The target is a DUF1484 family protein from Cupriavidus.

Target sequence: MTTIDEMTNECLQQVRAGIDGVLVLLDHESERSEGCFSALCLLGMVKAQLDGLLAERERMLQRLVGVTGQSSSHHSAGNLA

Starting antibody Fv: VH: QVQLQESGPGLVKPSETLSLTCTVSGFGFDTILIHWVRQAPGKGLEWLGVIDDDGNPDYNTPFTSRLTISVDTSKNQFSLKLSSVTAADTAVYYCARQLGTALAHWGQGTLVTVSS VL: EIVLTQSPDFQSVTPKEKVTITCRASQSVIIILHWYQQKPDQSPKLLIKHATDLMSGIPSRFSGSGSGTDFTLTINSLEAEDAATYYCQQLRSKPYTFGQGTKLEIK

Predicted complex (target, then binder):
């Protein structure tokens, strides 16, 4: 795993946290605003897609670490790129 | 802290009108959305309808001809009337306050039995 | 009307075990799906909002996942006090609907 992959993960987690924050705000206003409810549903679709992509990315990174870890076990302290 | 309490007669005769009141307290003068939900003994939850603080109700489709939901905002009281009741209307009746998009606060429920 | 189908209807479980309850919607509810716990002779209690958001005061052993049409409530280490009936509910579109419920009993 590289420093670039760690920075990308932190950035994606910040994006998710921002979306979650906006969802909280929209949820609060949705009880009295159809416009806010519509925005909540649209952003909910974006959030669901992001969560799916983050889960897929995590699975792929775990497989890559496993493959790289198996490859670098020959070196006992190999580089994980 | 928001509190809701249902009240009304526990026994109603068939063909008569079931009438309940939900008294809501512990909130400011924010928008209020009150739902009515019932639960027949040993059965699941059934959504009956919702009303906003402007007095505009929406009803579940099977109940549109028999159900009236209303509000008296000066008393923070929400009312439910279900006409032409039968034994199938025997249930615990709940009022619940919508917070955002979920039913966050519930009353304790009141059992209404429809029997001769 | 959006029909919510829960699985299983009933499960008898041993304390400390992981329990998984599913809710399947006949149409997408996006994330506007909520989970409630109802203990005997009590009102329903909101556990999880928007499929995944744990309400304040709910133990962390509860979690939710899913979006669209397939949702899961998980209890990672069941406690005796978790014996209850669990309901999913959608408020995406009227008429609002509940799942039929999942009753958990403790062995």

All structures and binding outcomes described here are computational predictions, and none comes from an assay.

The first round swaps light R92 for tyrosine, with residues numbered sequentially along each chain. In a word, the prediction for light R92Y is better. The arginine, in CDR-L3, lies against target C41, whereas the tyrosine keeps that contact and also reaches target F37. An aromatic ring probably suits this nonpolar stretch of helix better than a flexible, charged side chain does. The swap is carried forward, and the variant becomes the running best.

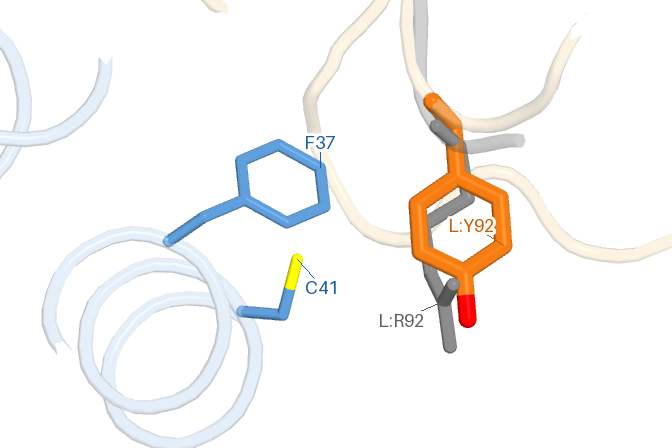
Light R92Y is shown beside target F37 and C41, with the old side chain in gray, the new one in orange and the target's residues in blue. Only one of the repeated predictions is pictured each time, with dashes for its possible hydrogen bonds; the discussion ignores those that don't recur across predictions.

The second round makes heavy G100P in CDR-H3. The variant's predicted affinity for the target falls sharply. The glycine forms a backbone hydrogen bond to target E31, but with proline no reliable bound arrangement emerges. Proline lacks an amide hydrogen and restricts the backbone, and either property could disrupt this part of the loop. The glycine stays.

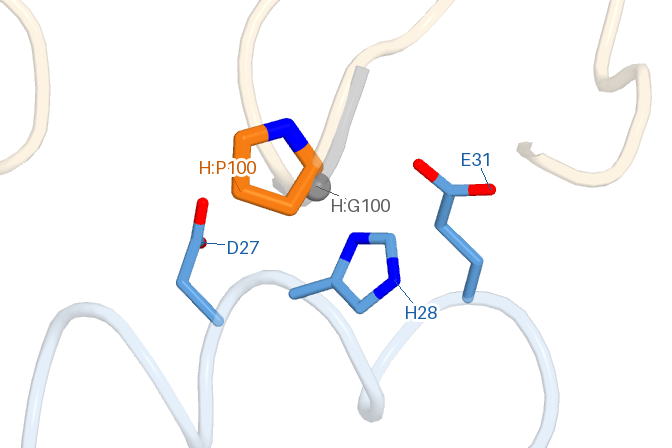
Heavy G100P is laid onto the earlier design's pose, near target D27, H28 and E31.

What the third round's swap, heavy T101K, does to modelled binding is reduce it relative to the running best. This CDR-H3 threonine hydrogen-bonds to target D27 through both its backbone and its side chain, and rests against target F37. Lysine retains the backbone bond and the F37 contact and also touches target S30, but the side-chain bond is lost. Despite its charge, it forms no salt bridge with D27, which suggests that a short, well-placed hydroxyl serves better here. The threonine is retained.

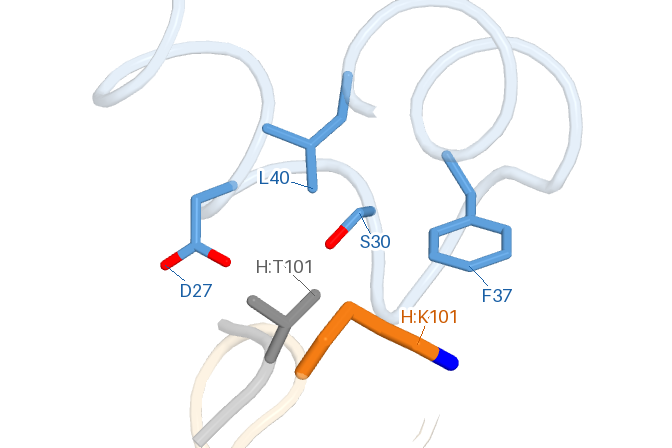
Heavy T101K is shown with target D27, S30, F37 and L40.

In the fourth round, heavy G100A is predicted to reduce affinity greatly compared with the running best. Where glycine makes its backbone bond to target E31, the alanine variant cannot be placed with confidence, and it is set aside. Alanine keeps the amide hydrogen and adds only a methyl group. Taken with the proline result, this suggests that the position needs either glycine's small size or the backbone angles it permits.

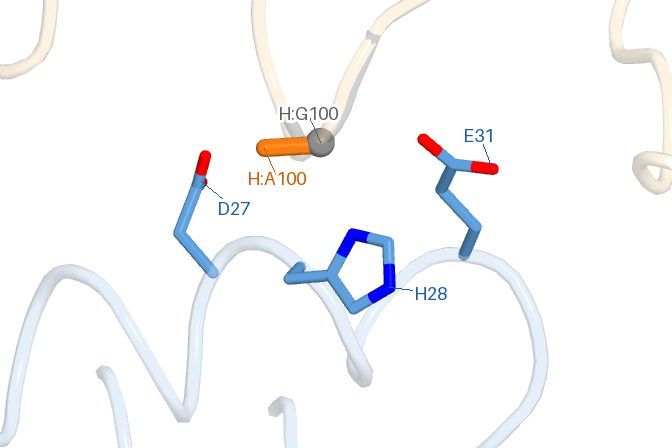
Heavy G100A is superimposed on the earlier design's pose, with target D27, H28 and E31.

Light T52D, the fifth round's swap, strengthens predicted binding to the target. The CDR-L2 threonine only grazes target K47, while the aspartate forms salt bridges with both target R16 and K47. It also comes close to the like charges of target D20 and D51, but the attraction appears to outweigh that repulsion. The running best now carries light R92Y and T52D.

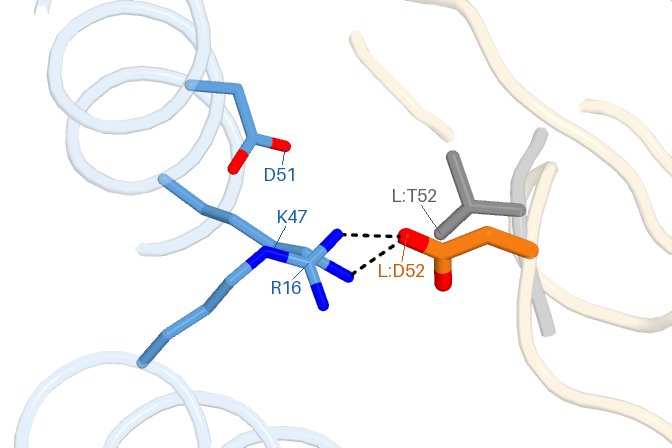
Light T52D is shown among target R16, K47 and D51.

The sixth round makes light D53E at the next CDR-L2 position. Put briefly, the prediction is much worse. The aspartate has only a glancing contact with target V24, and the glutamate variant yields no dependable model of the complex. The charge is unchanged and the side chain grows by a single methylene, so the contacts do not explain a loss of this size. Light D53 is kept.

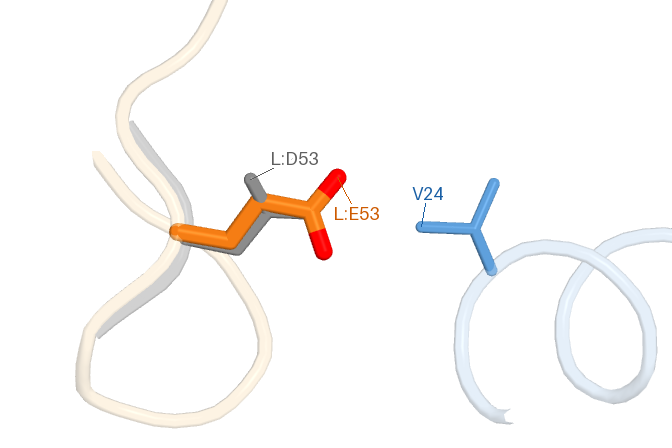
Light D53E is laid onto the earlier design's pose beside target V24.

The seventh round introduces light I32N in CDR-L1, and the variant's computed affinity drops steeply. The isoleucine sits against target L40, whereas with asparagine the antibody's placement becomes uncertain. A polar amide is costly to bury without hydrogen-bond partners, and a leucine side chain offers none, which may account for the result. The running best is unchanged.

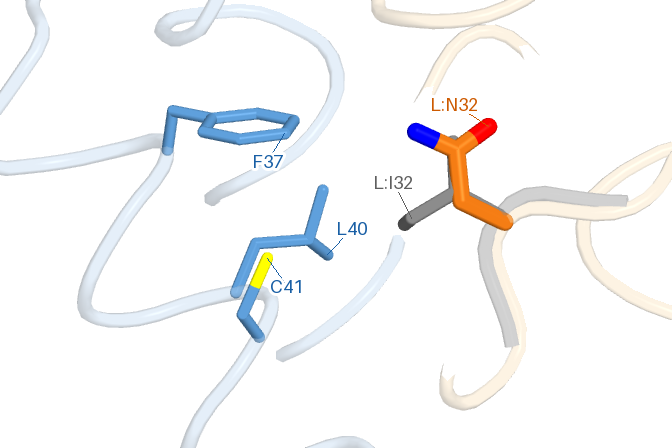
Light I32N is overlaid on the earlier design's pose, with target F37, L40 and C41.

The eighth round combines heavy L33Y in CDR-H1 with heavy Q98L in CDR-H3. What the pair does to predicted binding is reduce it. Both positions face target E31, which heavy L33 leans on and heavy Q98 only brushes. After the swaps, both new side chains press against E31 and the tyrosine hydrogen-bonds to its backbone, but the backbone bond from heavy G100 to E31 disappears. The added contacts may be a poor exchange for that bond, although the loss cannot be assigned to either swap alone. Neither is carried forward.

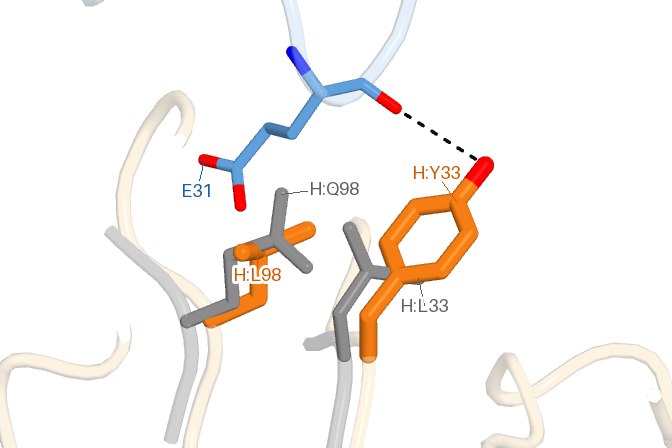
Heavy L33Y and Q98L are shown around target E31.

Light I31M, in the ninth round, is predicted to lower affinity far below that of the running best. The CDR-L1 isoleucine fits against target L23 and G44, while the methionine variant has no trustworthy binding geometry. Glycine leaves a shallow hollow on a helix, and a compact, branched side chain may fill it better than a long, flexible one of similar hydrophobicity. The isoleucine remains.

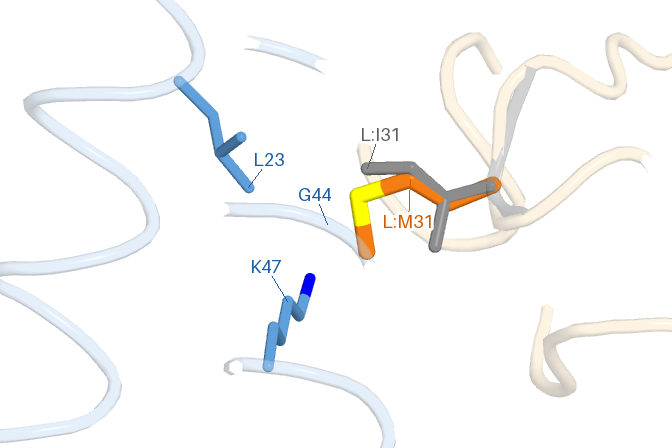
Light I31M is laid onto the earlier design's pose, near target L23, G44 and K47.

In the tenth round, light Y92W severely weakens modelled binding. Tyrosine covers target F37 and C41, but the tryptophan variant cannot be positioned reliably. Aromatic character alone therefore seems insufficient. The site may accommodate a single ring, or less favorably a flexible arginine, yet lack room for the broader indole. Tyrosine stays in the running best.

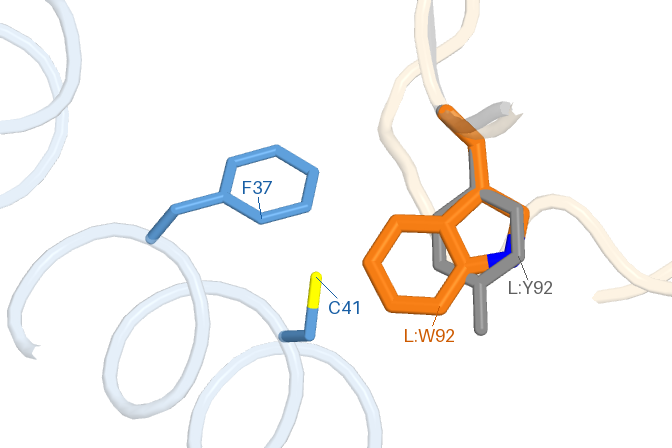
Light Y92W is superimposed on the earlier design's pose beside target F37 and C41.

The eleventh round pairs heavy D54L in CDR-H2 with light I31L. The computed verdict, in short, is far worse. Heavy D54 has no lasting contact with the target, while light I31 meets target L23 and G44, and the double variant gives no credible complex. The earlier methionine result casts suspicion on the light-chain swap, since leucine also lacks isoleucine's branch near the backbone, but this round does not separate the two changes. Both are dropped.

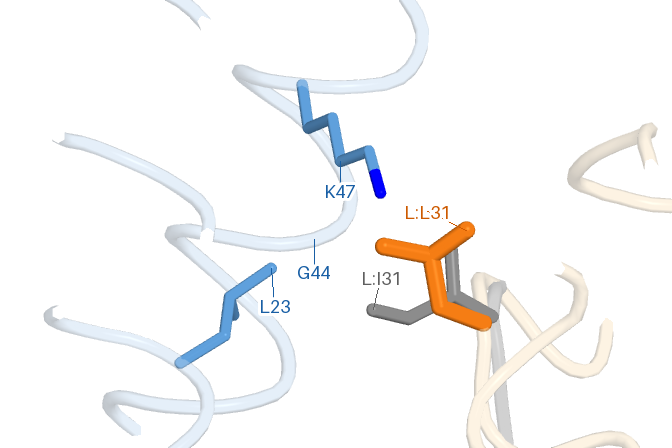
Light I31L is overlaid on the earlier design's pose, with target L23, G44 and K47.

The twelfth round makes heavy D54Y alone, and the variant's predicted affinity is roughly maintained. Neither aspartate nor tyrosine engages the target consistently. Tolerance of so different a side chain supports, without proving, the idea that light I31L causes the loss in the previous round. The running best keeps its aspartate.

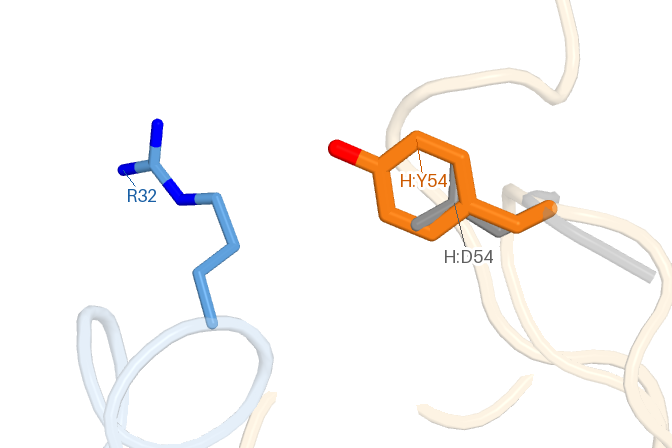
Heavy D54Y is shown with target R32.

The thirteenth round joins heavy D54N to heavy L99I in CDR-H3. What these swaps do to computed binding is essentially nothing. The asparagine, like the aspartate, finds no stable partner on the target, and isoleucine skims target D27 and E31 just as leucine does. Both are conservative changes to side chains that appear peripheral to the interface, and neither is adopted.

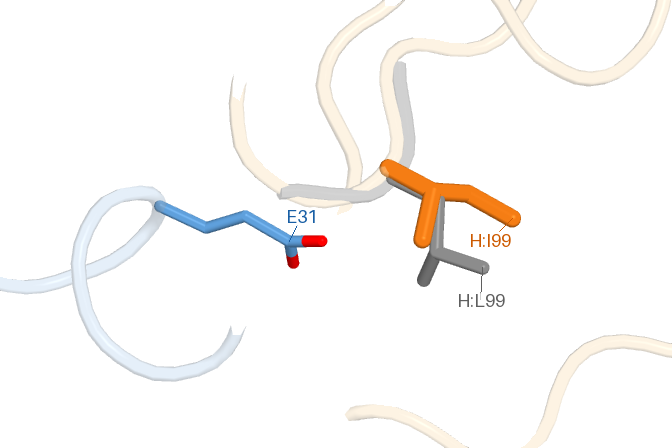
Heavy L99I is shown next to target E31.

In the fourteenth round, light D52K is predicted to reduce affinity sharply compared with the running best. Reversing the charge gives up the salt bridges to target R16 and K47 in exchange for one to target D51. The lysine is presumably also repelled by the basic residues that attract the aspartate. This mixed patch thus appears to favor an acidic side chain over a neutral one, and either over a basic one. The lysine is not kept.

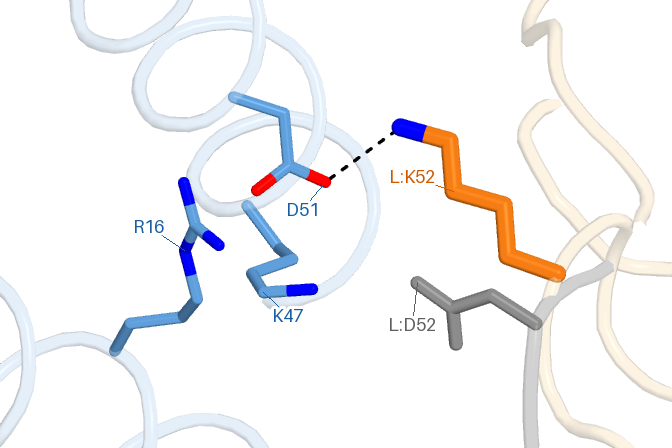
Light D52K is shown with target R16, K47 and D51.

Light I31T, the fifteenth round's swap, greatly weakens expected binding. In place of isoleucine's contacts with target L23 and G44, there is no well-defined bound structure. Threonine shares isoleucine's beta branch but is smaller and polar, so branching alone does not suffice. Together with the methionine and leucine variants, this points to a need for both the shape and the nonpolar bulk of isoleucine, which is retained.

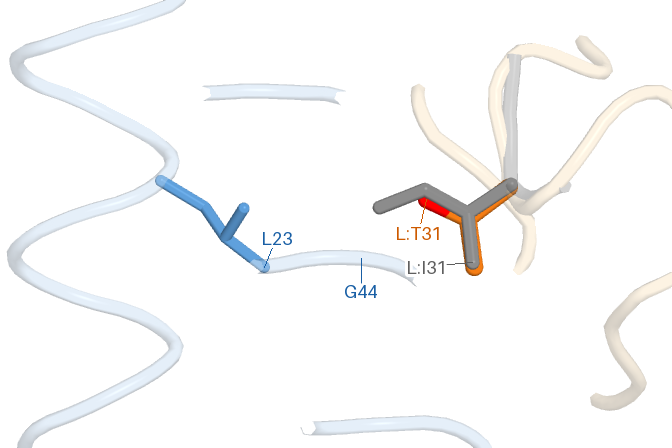
Light I31T is laid onto the earlier design's pose beside target L23 and G44.

The sixteenth round makes light I30F in CDR-L1 together with light D52T, which restores the starting threonine. Summed up in a word, the prediction is better. Light I30 touches target C41, G44 and M45, and the phenylalanine lies on C41 and M45 only. Its neighbors adjust as well: light I32 gains a contact with target C41, the framework residue light S67 meets target M45, and light I31 loses touch with target L23. At light position 52, the salt bridges and nearby like charges give way to no persistent contact.

This variant becomes the running best. It differs from the first round's design only by light I30F and outranks a design that already surpasses that one, so the phenylalanine appears beneficial in its own right. Its ring may suit the sulfur-containing side chains of target C41 and M45 while settling the loop against the helix. Whether an aspartate at light position 52 would add to that benefit is untested.

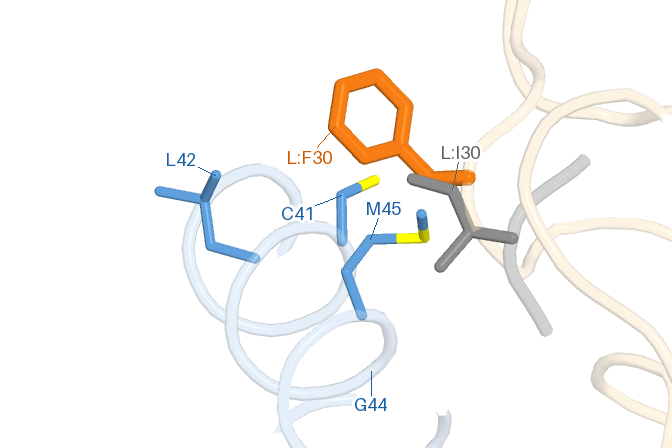
Light I30F is shown with target C41, L42, G44 and M45.

The seventeenth round makes light F30L, and the variant's modelled affinity decreases steeply. Phenylalanine spans target C41 and M45, whereas the leucine variant finds no convincing position on the target. Because isoleucine serves here in earlier designs, the missing ring cannot be the whole explanation. Leucine may reproduce neither the flat face of phenylalanine nor the beta-branched fit of isoleucine. The phenylalanine stays.

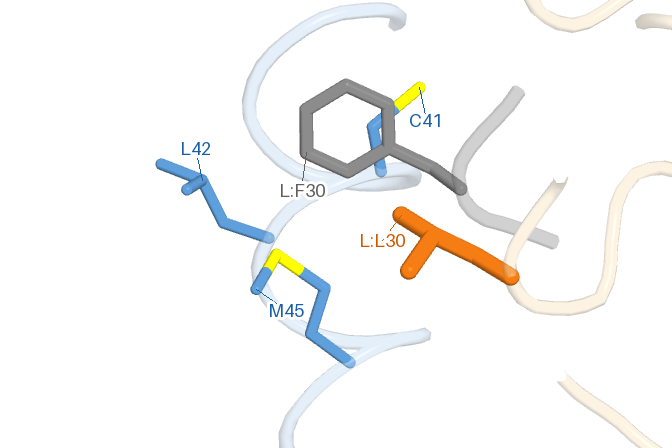
Light F30L is shown beside target C41, L42 and M45.

The eighteenth round combines heavy L99G with light I31F. What the variant does to predicted binding, relative to the running best, is reduce it severely. Beforehand, heavy L99 lightly touches target D27 and E31, and light I31 rests on target G44. Afterward, the complex is too uncertain for contacts to be assigned. Glycine could loosen CDR-H3 and phenylalanine could crowd the target helix, but their effects are not separated. Neither swap is kept.

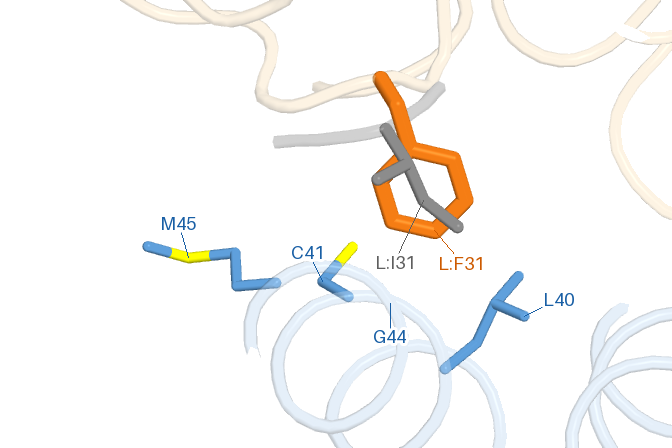
Light I31F is shown with target L40, C41, G44 and M45.

The best design overall is that of the sixteenth round. It differs from the start by light I30F and R92Y, has a confidently modelled interface, and is predicted to bind far better than the starting antibody.

Its sequence is: VH: QVQLQESGPGLVKPSETLSLTCTVSGFGFDTILIHWVRQAPGKGLEWLGVIDDDGNPDYNTPFTSRLTISVDTSKNQFSLKLSSVTAADTAVYYCARQLGTALAHWGQGTLVTVSS VL: EIVLTQSPDFQSVTPKEKVTITCRASQSVFIILHWYQQKPDQSPKLLIKHATDLMSGIPSRFSGSGSGTDFTLTINSLEAEDAATYYCQQLYSKPYTFGQGTKLEIK

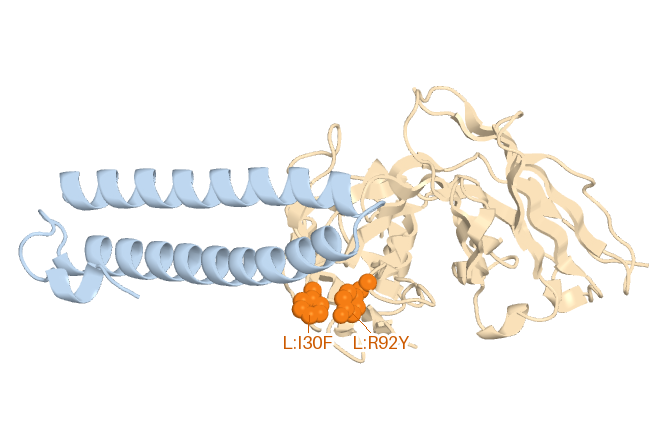
The whole final complex is shown with the target in pale blue, the binder in pale orange and the side chains that differ from the start as orange spheres.

The predictions favor a binder that covers the target's nonpolar helical face, formed by F37, L40, C41, G44 and M45, with closely fitted side chains. Single aromatic rings do best at light positions 30 and 92, with phenylalanine on target C41 and M45 and tyrosine on target F37 and C41. Isoleucine is preferred at light position 31, over target G44, and at light position 32, against target F37, L40 and C41. The target's acidic residues call for precise polar contacts. Target D27 takes hydrogen bonds from heavy T101 and light H50 and a salt bridge from light K49, although the latter two positions are never varied. Target E31 takes a backbone bond from heavy G100 and lies against heavy L33.

The predictions disfavor replacing heavy G100, exchanging the short hydroxyl of heavy T101 for lysine, making light I31 or I32 polar, and placing a positive charge at light position 52, where aspartate can help but is not required. Heavy position 54 tolerates change without evident gain. Elsewhere, chemical similarity is little protection, since leucine at light position 30, methionine at 31, glutamate at 53 and tryptophan at 92 each resemble the residue they replace and are each predicted to weaken binding greatly.